A binder for this site on the phosphocarrier protein HPr, from a Clostridiales bacterium, faced two kinds of chemistry at once. The surface, made of helices with neighbouring loops and a strand, set a patch of leucine, phenylalanine and alanine beside several carboxylates. Covering such a patch removes greasy surface from water, but it risks burying the nearby charges without partners.

The target sequence: MIKRKVTLGGTVPFTAQRAQQLVALANTFSANILLQDRRGSFNGKSLLGVLSLGKLTGLEVTLIAEGMDEEAAVDALTASLESENEPSLT

The starting antibody Fv: VH: EVQLVQSGAEVKKPGDSLKISCKGSGYDFTLYWIGWVRQKPGKGLEWMGIILPKADFKRYSPSSLGQVSISVDKSISTAYLQWSSLKASDTAMYYCARKRERTSEDTMDVALAYWGQGTLVTVSS VL: QSVLTQPPSVSAAPGQKVTISCSGSNSNIGSYDVSWYQQLPETAPKLLIYENNKRPSGIPDRFSGSKSGTSATLGITGLQTGDEADYYCGTRLRGTAINVFGTGTKVTVL

Computed backbone of the complex, before any changes:
Amino acid sequence: MIKRKVTLGGTVPFTAQRAQQLVALANTFSANILLQDRRGSFNGKSLLGVLSLGKLTGLEVTLIAEGMDEEAAVDALTASLESENEPSLT
Amino acid sequence: EVQLVQSGAEVKKPGDSLKISCKGSGYDFTLYWIGWVRQKPGKGLEWMGIILPKADFKRYSPSSLGQVSISVDKSISTAYLQWSSLKASDTAMYYCARKRERTSEDTMDVALAYWGQGTLVTVSS
Amino acid sequence: QSVLTQPPSVSAAPGQKVTISCSGSNSNIGSYDVSWYQQLPETAPKLLIYENNKRPSGIPDRFSGSKSGTSATLGITGLQTGDEADYYCGTRLRGTAINVFGTGTKVTVL
């Protein structure tokens, strides 16, 4: 299990598009993914869970991953949570 | 043991396409980032970008964004660096590299423990 | 915009100590662990220091690392002719999944 404090970057509350991209990324991993703030824990693989981050009063969340690919999951999701800027190149 | 084996040296002309490779062995290729590092003649190390094969998740440095493409073929544990149209300024040594194994639960370490042997790309008229 | 600044060169006689600085910012060294790499002439880089001050297996204890605030330092004691190489610091830039390297320092053994 890995816990990492992450400072949210980009626009808050999350746009629906950003939330969908984050959920899609999280679902590529087998690890369980939780996003935690002072009010509770949210499922990082659920659109509702991720959209709940947009209602946070702080800019920090705790990312929690547990599974065989937990390290890869934490690294990718940290990068995504800290920045909206993910240009797709062909 | 972890090994990264790169494709051989290339001599090209401006405007040519090129795809160089980095094959990883001795570990689960899908679970570790592969990064690409450029070193122009007589210059320092310059980070180009990184890919996590399992998620096809990529990030490029500002100088590489729009200039080169990073990809993987998971079925053969191979990462690629690709140009559609080479320039003389692309003459460099290119390394692939992989991060070291995690030693603690707070994993802020991104040190590159494993390096390919390098692929020299020479682009001249 | 992250730049990790190193002195271009340092030199000392065999047996002496050199230190190499790496100056960054809160978005890089201030946020992430620092690593150091040795590049011998015409070879691939080799990891010397990870997690600011830890040595991989096979790296002698005359190589040491430290970090304070937004700066890091590599120390080499008992300098040997085989230590003539380029040395790079490296870390991660906040908000990215990529590393950044320092400008590089050439160590010359007099």

All structures and binding effects described here were computed, and none was measured. Binder residues carry H: for the heavy chain or L: for the light chain, target residues have no prefix, and numbering runs sequentially along each chain. In each round a script made replacements in the incumbent, the best design so far.

Round 1 put aspartate in place of L:Tyr32, which hydrogen-bonded to Glu82 from CDR-L1, and alanine in place of L:Thr96, which grazed Ala79 from CDR-L3. The modelled interface improved, and this design became the incumbent. L:Asp32 made no steady contact and L:Ala96 still grazed Ala79, but L:Arg92 now formed a salt bridge with Glu82, while H:Lys54 gained packing on Phe29 and H:Met108 on Thr78. These indirect gains may have outweighed the lost hydrogen bond.

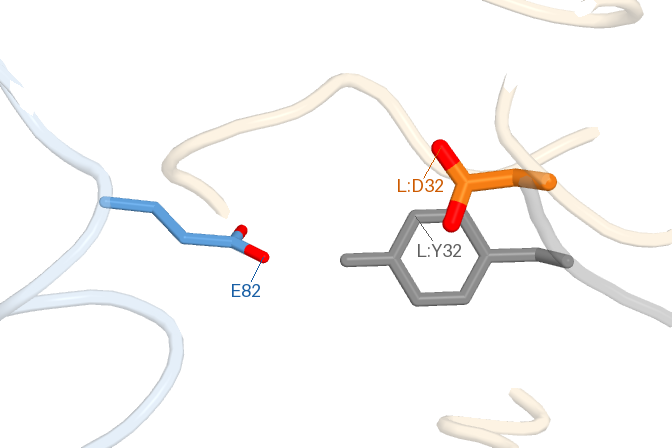
Aspartate in place of L:Tyr32 near Glu82, with the old side chain gray, the new one orange and the target blue. Here and below, any dashes link polar atoms that lie close in one sampled model; the text follows the consensus of the predictions, so the two can differ.

Round 2 tried asparagine in place of H:Asp56, threonine in place of H:Lys99 and leucine in place of H:Met108. The aspartate brushed Thr90; in CDR-H3, the lysine paired with Glu71 and Asp75, and the methionine lay against Arg4, Asp75 and Thr78. Computed binding went down sharply, and the variant could not be placed reliably on the target. Removing the partner of two carboxylates was a plausible cause, though the other replacements could have contributed.

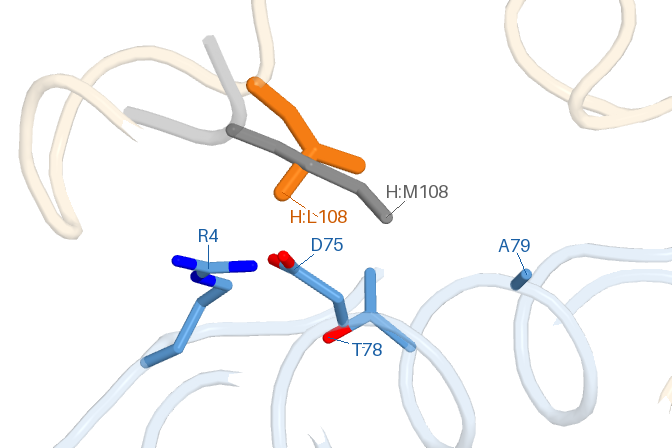
Leucine in place of H:Met108, with Arg4, Asp75, Thr78 and Ala79.

In round 3, serine stood in place of H:Leu52, which rested on Phe29 and Ala72 from CDR-H2, and glutamate in place of L:Gly95, which made a backbone hydrogen bond to Glu82. The variant was predicted to bind worse. L:Glu95 packed against Glu82 and Ser83 and hydrogen-bonded to the Ser88 backbone, whereas H:Ser52 scarcely reached Phe29. The small polar serine probably covered the hydrophobic patch poorly, and an acid beside Glu82 may have added repulsion.

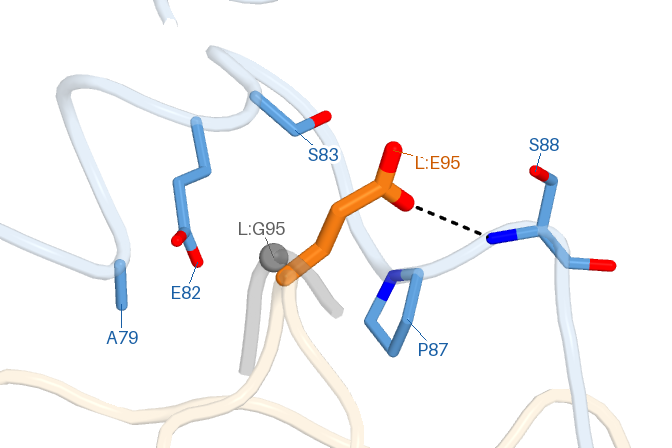
Glutamate in place of L:Gly95, with Glu82, Ser83 and Ser88 among the target residues.

Round 4 introduced histidine in place of H:Trp33, a CDR-H1 residue then in light contact with Asp75, and glutamate in place of H:Leu52, over Phe29 and Ala72. Predicted binding was greatly reduced. No dependable pose emerged, but a carboxylate would be costly to strip of water against such nonpolar neighbours.

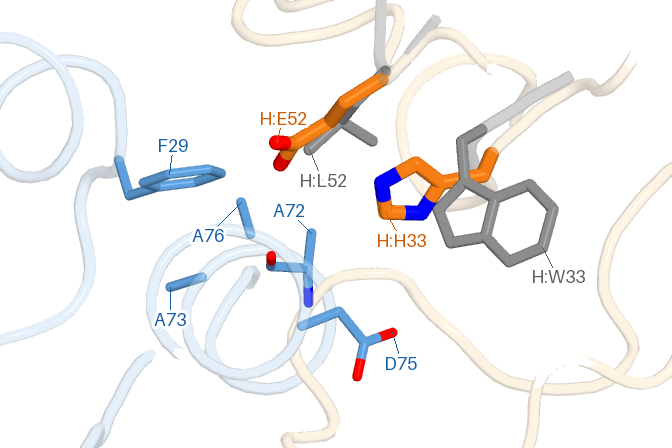
Glutamate in place of H:Leu52 and histidine in place of H:Trp33, laid onto the incumbent's pose near Phe29, Ala72 and Asp75.

Round 5 placed serine at H:Ala55, which touched Thr28 and Phe29, and tyrosine at H:Phe57, which covered Leu25, Ala76, Ala79 and Pro87. It also put phenylalanine in place of H:Arg102, which lay against Ile2 and held Glu71 through packing, a backbone hydrogen bond and a salt bridge. The modelled interaction got weaker. H:Ser55 kept alanine's contacts, H:Tyr57 retained only Leu25 and Ala76, and H:Phe102 preserved everything except the salt bridge. Either the narrower packing or the missing charge pair could have been responsible.

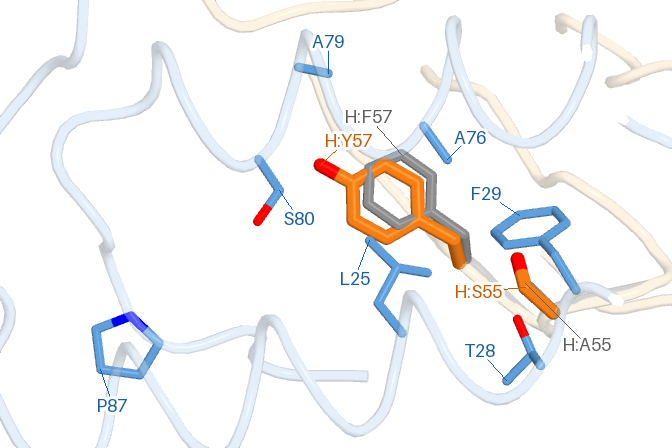
Tyrosine in place of H:Phe57 and serine in place of H:Ala55, with Leu25, Thr28, Phe29, Ala76 and Ala79.

Round 6 combined leucine in place of H:Ala55, against Thr28 and Phe29, with glycine in place of H:Asp106, which skimmed Arg4. The modelled interface deteriorated severely, leaving no trustworthy pose. Leucine may have been too large for the space alanine occupied, and glycine may have loosened CDR-H3.

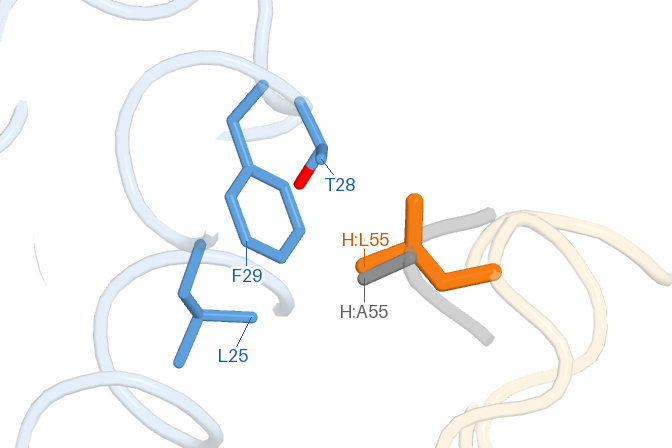
Leucine in place of H:Ala55, with Leu25, Thr28 and Phe29.

Round 7 brought lysine in place of H:Glu105, which lightly touched Met1, Ile2 and Lys3, along with alanine in place of L:Ser31 and glycine in place of L:Asn99, neither in steady contact. Computed binding went up, and all three were carried forward. H:Lys105 packed against Ile2, while the light-chain pair stayed out of contact. The binder shifted, giving up the contacts of H:Arg59 with Pro87 and H:Met108 with Arg4, and the salt bridge from H:Lys99 to Glu71. Lysine may have suited the generally acidic site better, but the contacts alone did not explain the gain.

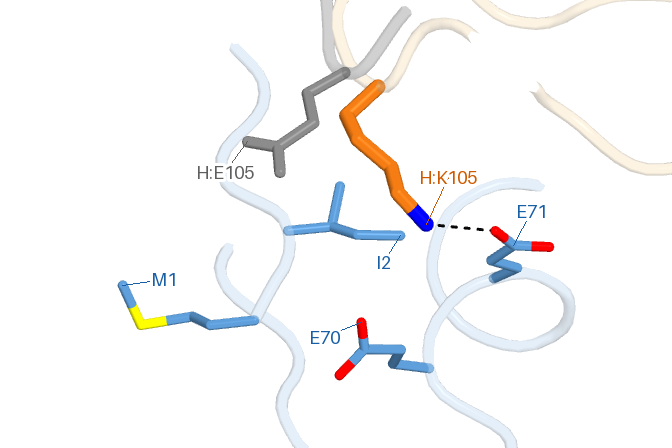
Lysine in place of H:Glu105, with Met1, Ile2, Glu70 and Glu71.

Round 8 tested histidine in place of H:Leu31, which leaned on Asp69, and tryptophan in place of H:Leu52, still on Phe29 and Ala72. This design was predicted to bind far worse. H:Trp52 reached the same two residues, but the pose moved and H:His31 had no steady partner. Despite some new contacts elsewhere, H:Lys54 lost its salt bridge to Asp69, H:Ala55 left Phe29 and H:Phe57 left Ala76. The bulky indole may have levered its neighbours out of position.

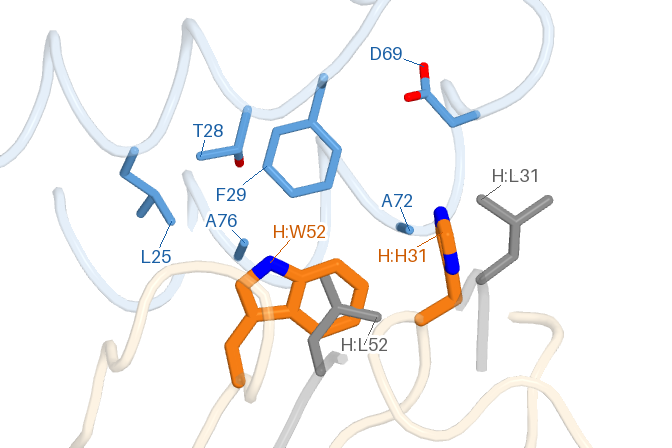
Tryptophan in place of H:Leu52 and histidine in place of H:Leu31, with Phe29, Asp69 and Ala72.

Round 9 put histidine in place of L:Asp32, lysine in place of L:Arg94 and valine in place of L:Ile98. Of these, only the arginine reached the target, just brushing Glu82. Predicted binding was essentially unchanged, and the incumbent stayed. None of the new side chains made steady contact, which suggested that these positions had some latitude.

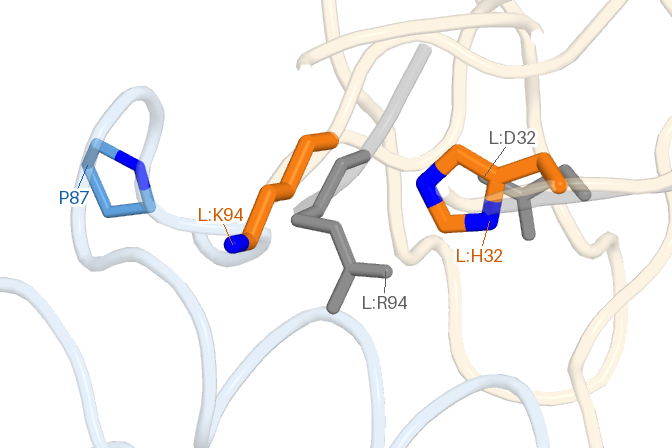
Lysine in place of L:Arg94 and histidine in place of L:Asp32, with Pro87.

In round 10, tyrosine went in place of H:Leu52, the partner of Phe29 and Ala72, and lysine in place of L:Gly95, with its backbone hydrogen bond to Glu82. The modelled interaction got much weaker. H:Tyr52 kept leucine's partners, but L:Lys95 only grazed Glu82. In the shifted pose, Asp69 lost both its packing with H:Leu31 and its salt bridge with H:Lys54, and H:Ala55 came off Phe29. The resemblance to round 8 suggested that a ring at H:52 disturbed the seating of CDR-H2.

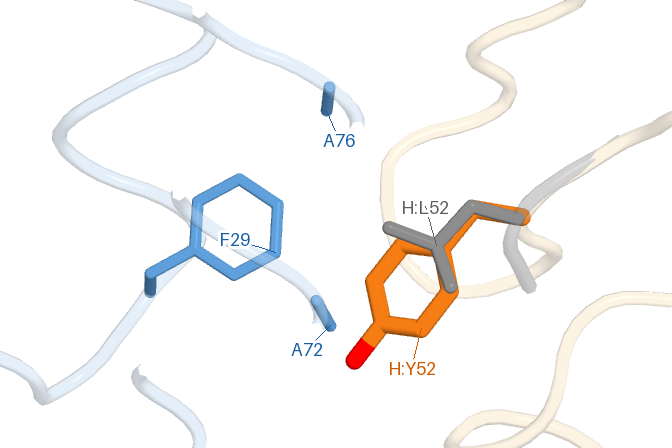
Tyrosine in place of H:Leu52, with Phe29, Ala72 and Ala76.

Round 11 altered three residues that lacked steady contacts, with aspartate in place of H:Ser104 and tyrosine in place of both L:Asp32 and L:Asp33. Predicted binding was improved, making this the incumbent. H:Asp104 made a backbone hydrogen bond to Arg4, the restored L:Tyr32 lightly touched Glu82, and L:Tyr33 found no steady partner. The new bond may have helped anchor CDR-H3 to the strand, and removing two light-chain acids may have eased repulsion from the target, but their shares could not be separated.

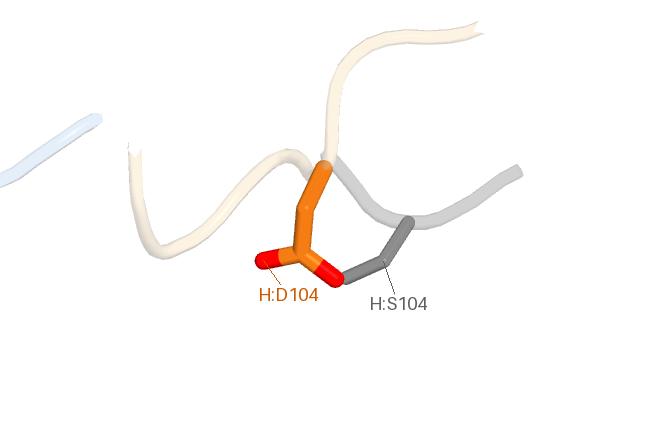
Aspartate in place of H:Ser104, with no target residue close enough to be drawn.

Round 12 set isoleucine in place of H:Met108, which now lay on Asp75 and Ala79. It also returned serine in place of L:Ala31 and aspartate in place of L:Tyr33, both without steady contacts. Computed binding went down. H:Ile108 packed against Arg4 and Thr78 instead, L:Ser31 skimmed Arg4 and L:Asp33 remained free. The shifted pose gained salt bridges from H:Arg102 to Asp75 and from H:Lys105 to Glu70, but lost the one between L:Arg92 and Glu82. Branched isoleucine perhaps fitted less easily than flexible methionine, although the reversions could also have mattered.

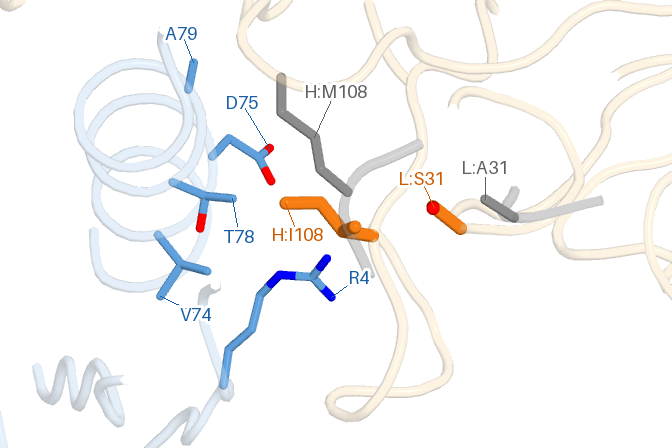
Isoleucine in place of H:Met108 and serine in place of L:Ala31, with Arg4, Asp75, Thr78 and Ala79.

Round 13 used leucine in place of both H:Lys54, the salt-bridge partner of Asp69, and H:Ala55, which sat on Thr28 and Phe29. Glutamine went in place of H:Lys105, by then only brushing Ile2, Lys3 and Arg4. The modelled interface deteriorated badly, and no pose could be assigned with confidence. Crowding at H:55 would agree with round 6, and leaving Asp69 unpaired may have compounded it.

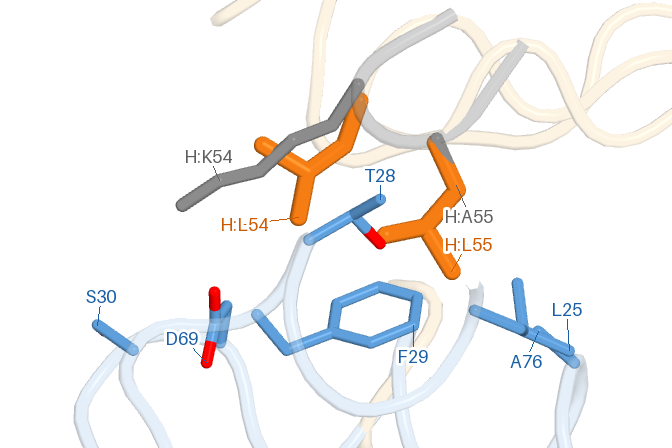
Leucine in place of both H:Ala55 and H:Lys54, laid onto the incumbent's pose near Thr28, Phe29 and Asp69.

Round 14 put valine in place of H:Leu31 and serine in place of both H:Phe57 and H:Asp106. The phenylalanine spanned Leu25, Ala76, Ala79 and Ser80, whereas the leucine merely grazed Asp69 and Ala72, and the aspartate Arg4. The variant was predicted to bind much worse and had no reliable placement. Losing the ring's broad nonpolar cover was the likeliest reason, since the other two residues touched so little.

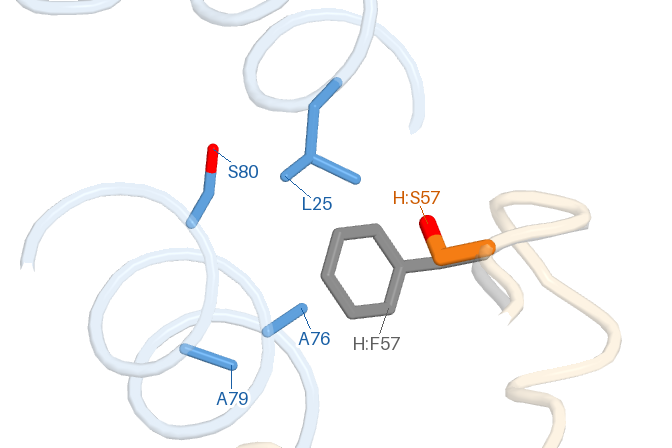
Serine in place of H:Phe57, laid onto the incumbent's pose with Leu25, Ala76, Ala79 and Ser80.

Round 15 tried phenylalanine in place of both H:Lys99, which paired with Asp75, and H:Met108, which rested on Asp75 and Ala79. Isoleucine went in place of L:Gly95, then in faint contact with Ala79, Glu82 and Ser83. Computed binding fell steeply. H:Phe99 had no steady contact, H:Phe108 kept only Asp75, and L:Ile95 brushed Glu82 and Ser83. As the binder moved, H:Thr107 lost its backbone hydrogen bond to Arg4, and H:Arg102 paired with Asp75 but approached the like charge of Arg4. As in round 2, the lysine and methionine changed together, so either could have been the important loss.

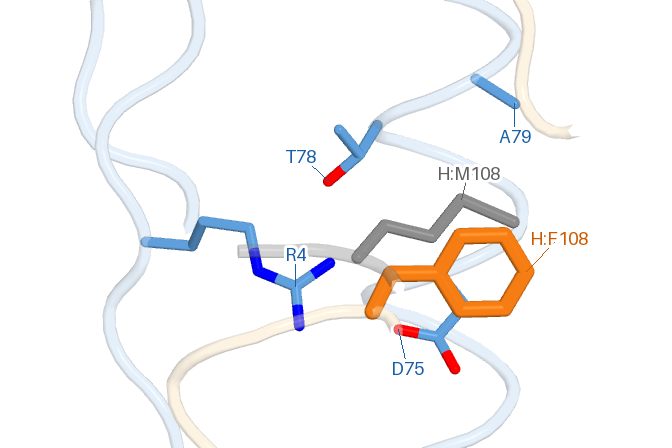
Phenylalanine in place of H:Met108, with Arg4, Asp75, Thr78 and Ala79.

Round 16 paired phenylalanine in place of H:Leu52, on Phe29 and Ala72, with histidine in place of H:Lys54, which bridged to Asp69. The modelled interaction became far weaker. H:Phe52 added Asp69 to leucine's contacts, and H:His54 hydrogen-bonded to Ser30 and packed against Met68 and Asp69. The pose shifted, gaining contacts elsewhere but taking H:Phe57 off Ala79. The new contacts apparently could not make up for a lost salt bridge and another ring at H:52.

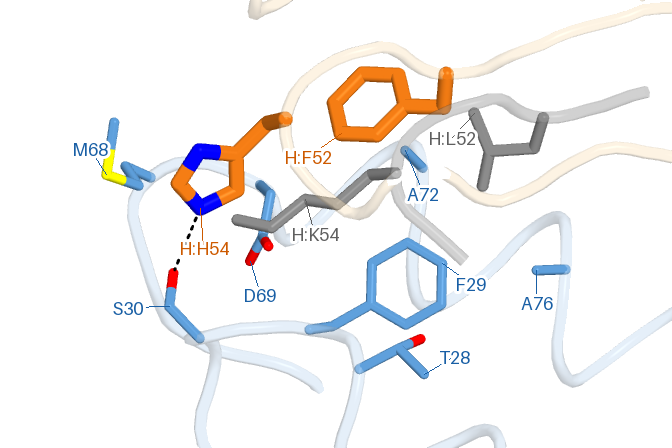
Phenylalanine in place of H:Leu52 and histidine in place of H:Lys54, with Phe29, Ser30, Met68, Asp69 and Ala72.

The best design overall was the incumbent from round 11, which had a confidently modelled interface and was predicted to bind far better than the start. It carried H:Asp104, H:Lys105, L:Ala31, L:Tyr33, L:Ala96 and L:Gly99, with L:32 back at its original tyrosine.

Its sequence: VH: EVQLVQSGAEVKKPGDSLKISCKGSGYDFTLYWIGWVRQKPGKGLEWMGIILPKADFKRYSPSSLGQVSISVDKSISTAYLQWSSLKASDTAMYYCARKRERTDKDTMDVALAYWGQGTLVTVSS VL: QSVLTQPPSVSAAPGQKVTISCSGSNSNIGAYYVSWYQQLPETAPKLLIYENNKRPSGIPDRFSGSKSGTSATLGITGLQTGDEADYYCGTRLRGAAIGVFGTGTKVTVL

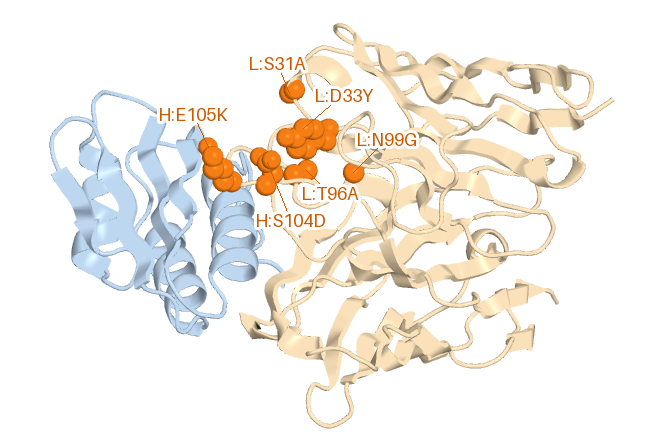
The whole final complex, with the target pale blue, the binder pale orange and the side chains that differ from the start as orange spheres.

Because every round changed several residues, the lessons for single positions remained inferences. On the hydrophobic patch, the predictions favored a close fit from CDR-H2: a medium aliphatic leucine at H:52 on Phe29 and Ala72, a small alanine at H:55 on Thr28 and Phe29, and phenylalanine at H:57 across Leu25, Ala76 and Ala79. The aromatic H:Trp33 and flexible H:Met108 covered the helix around Asp75.

For the acids, the predictions favored positive partners: H:Lys54 for Asp69, H:Arg102 for Glu71, H:Lys99 for Asp75 and L:Arg92 for Glu82. Hydrogen bonds from H:Thr103, H:Asp104 and H:Thr107, the latter two involving backbone, tied CDR-H3 to Arg4. The predicted gains came from adjusting the rim, in CDR-H3 and the light chain, while keeping the core residues. The predictions disfavored designs with rings or polar residues at H:52, extra bulk at H:55 or L:95, substitutes for H:Phe57 or H:Met108, or neutral side chains where a positive charge had met one of the target's carboxylates.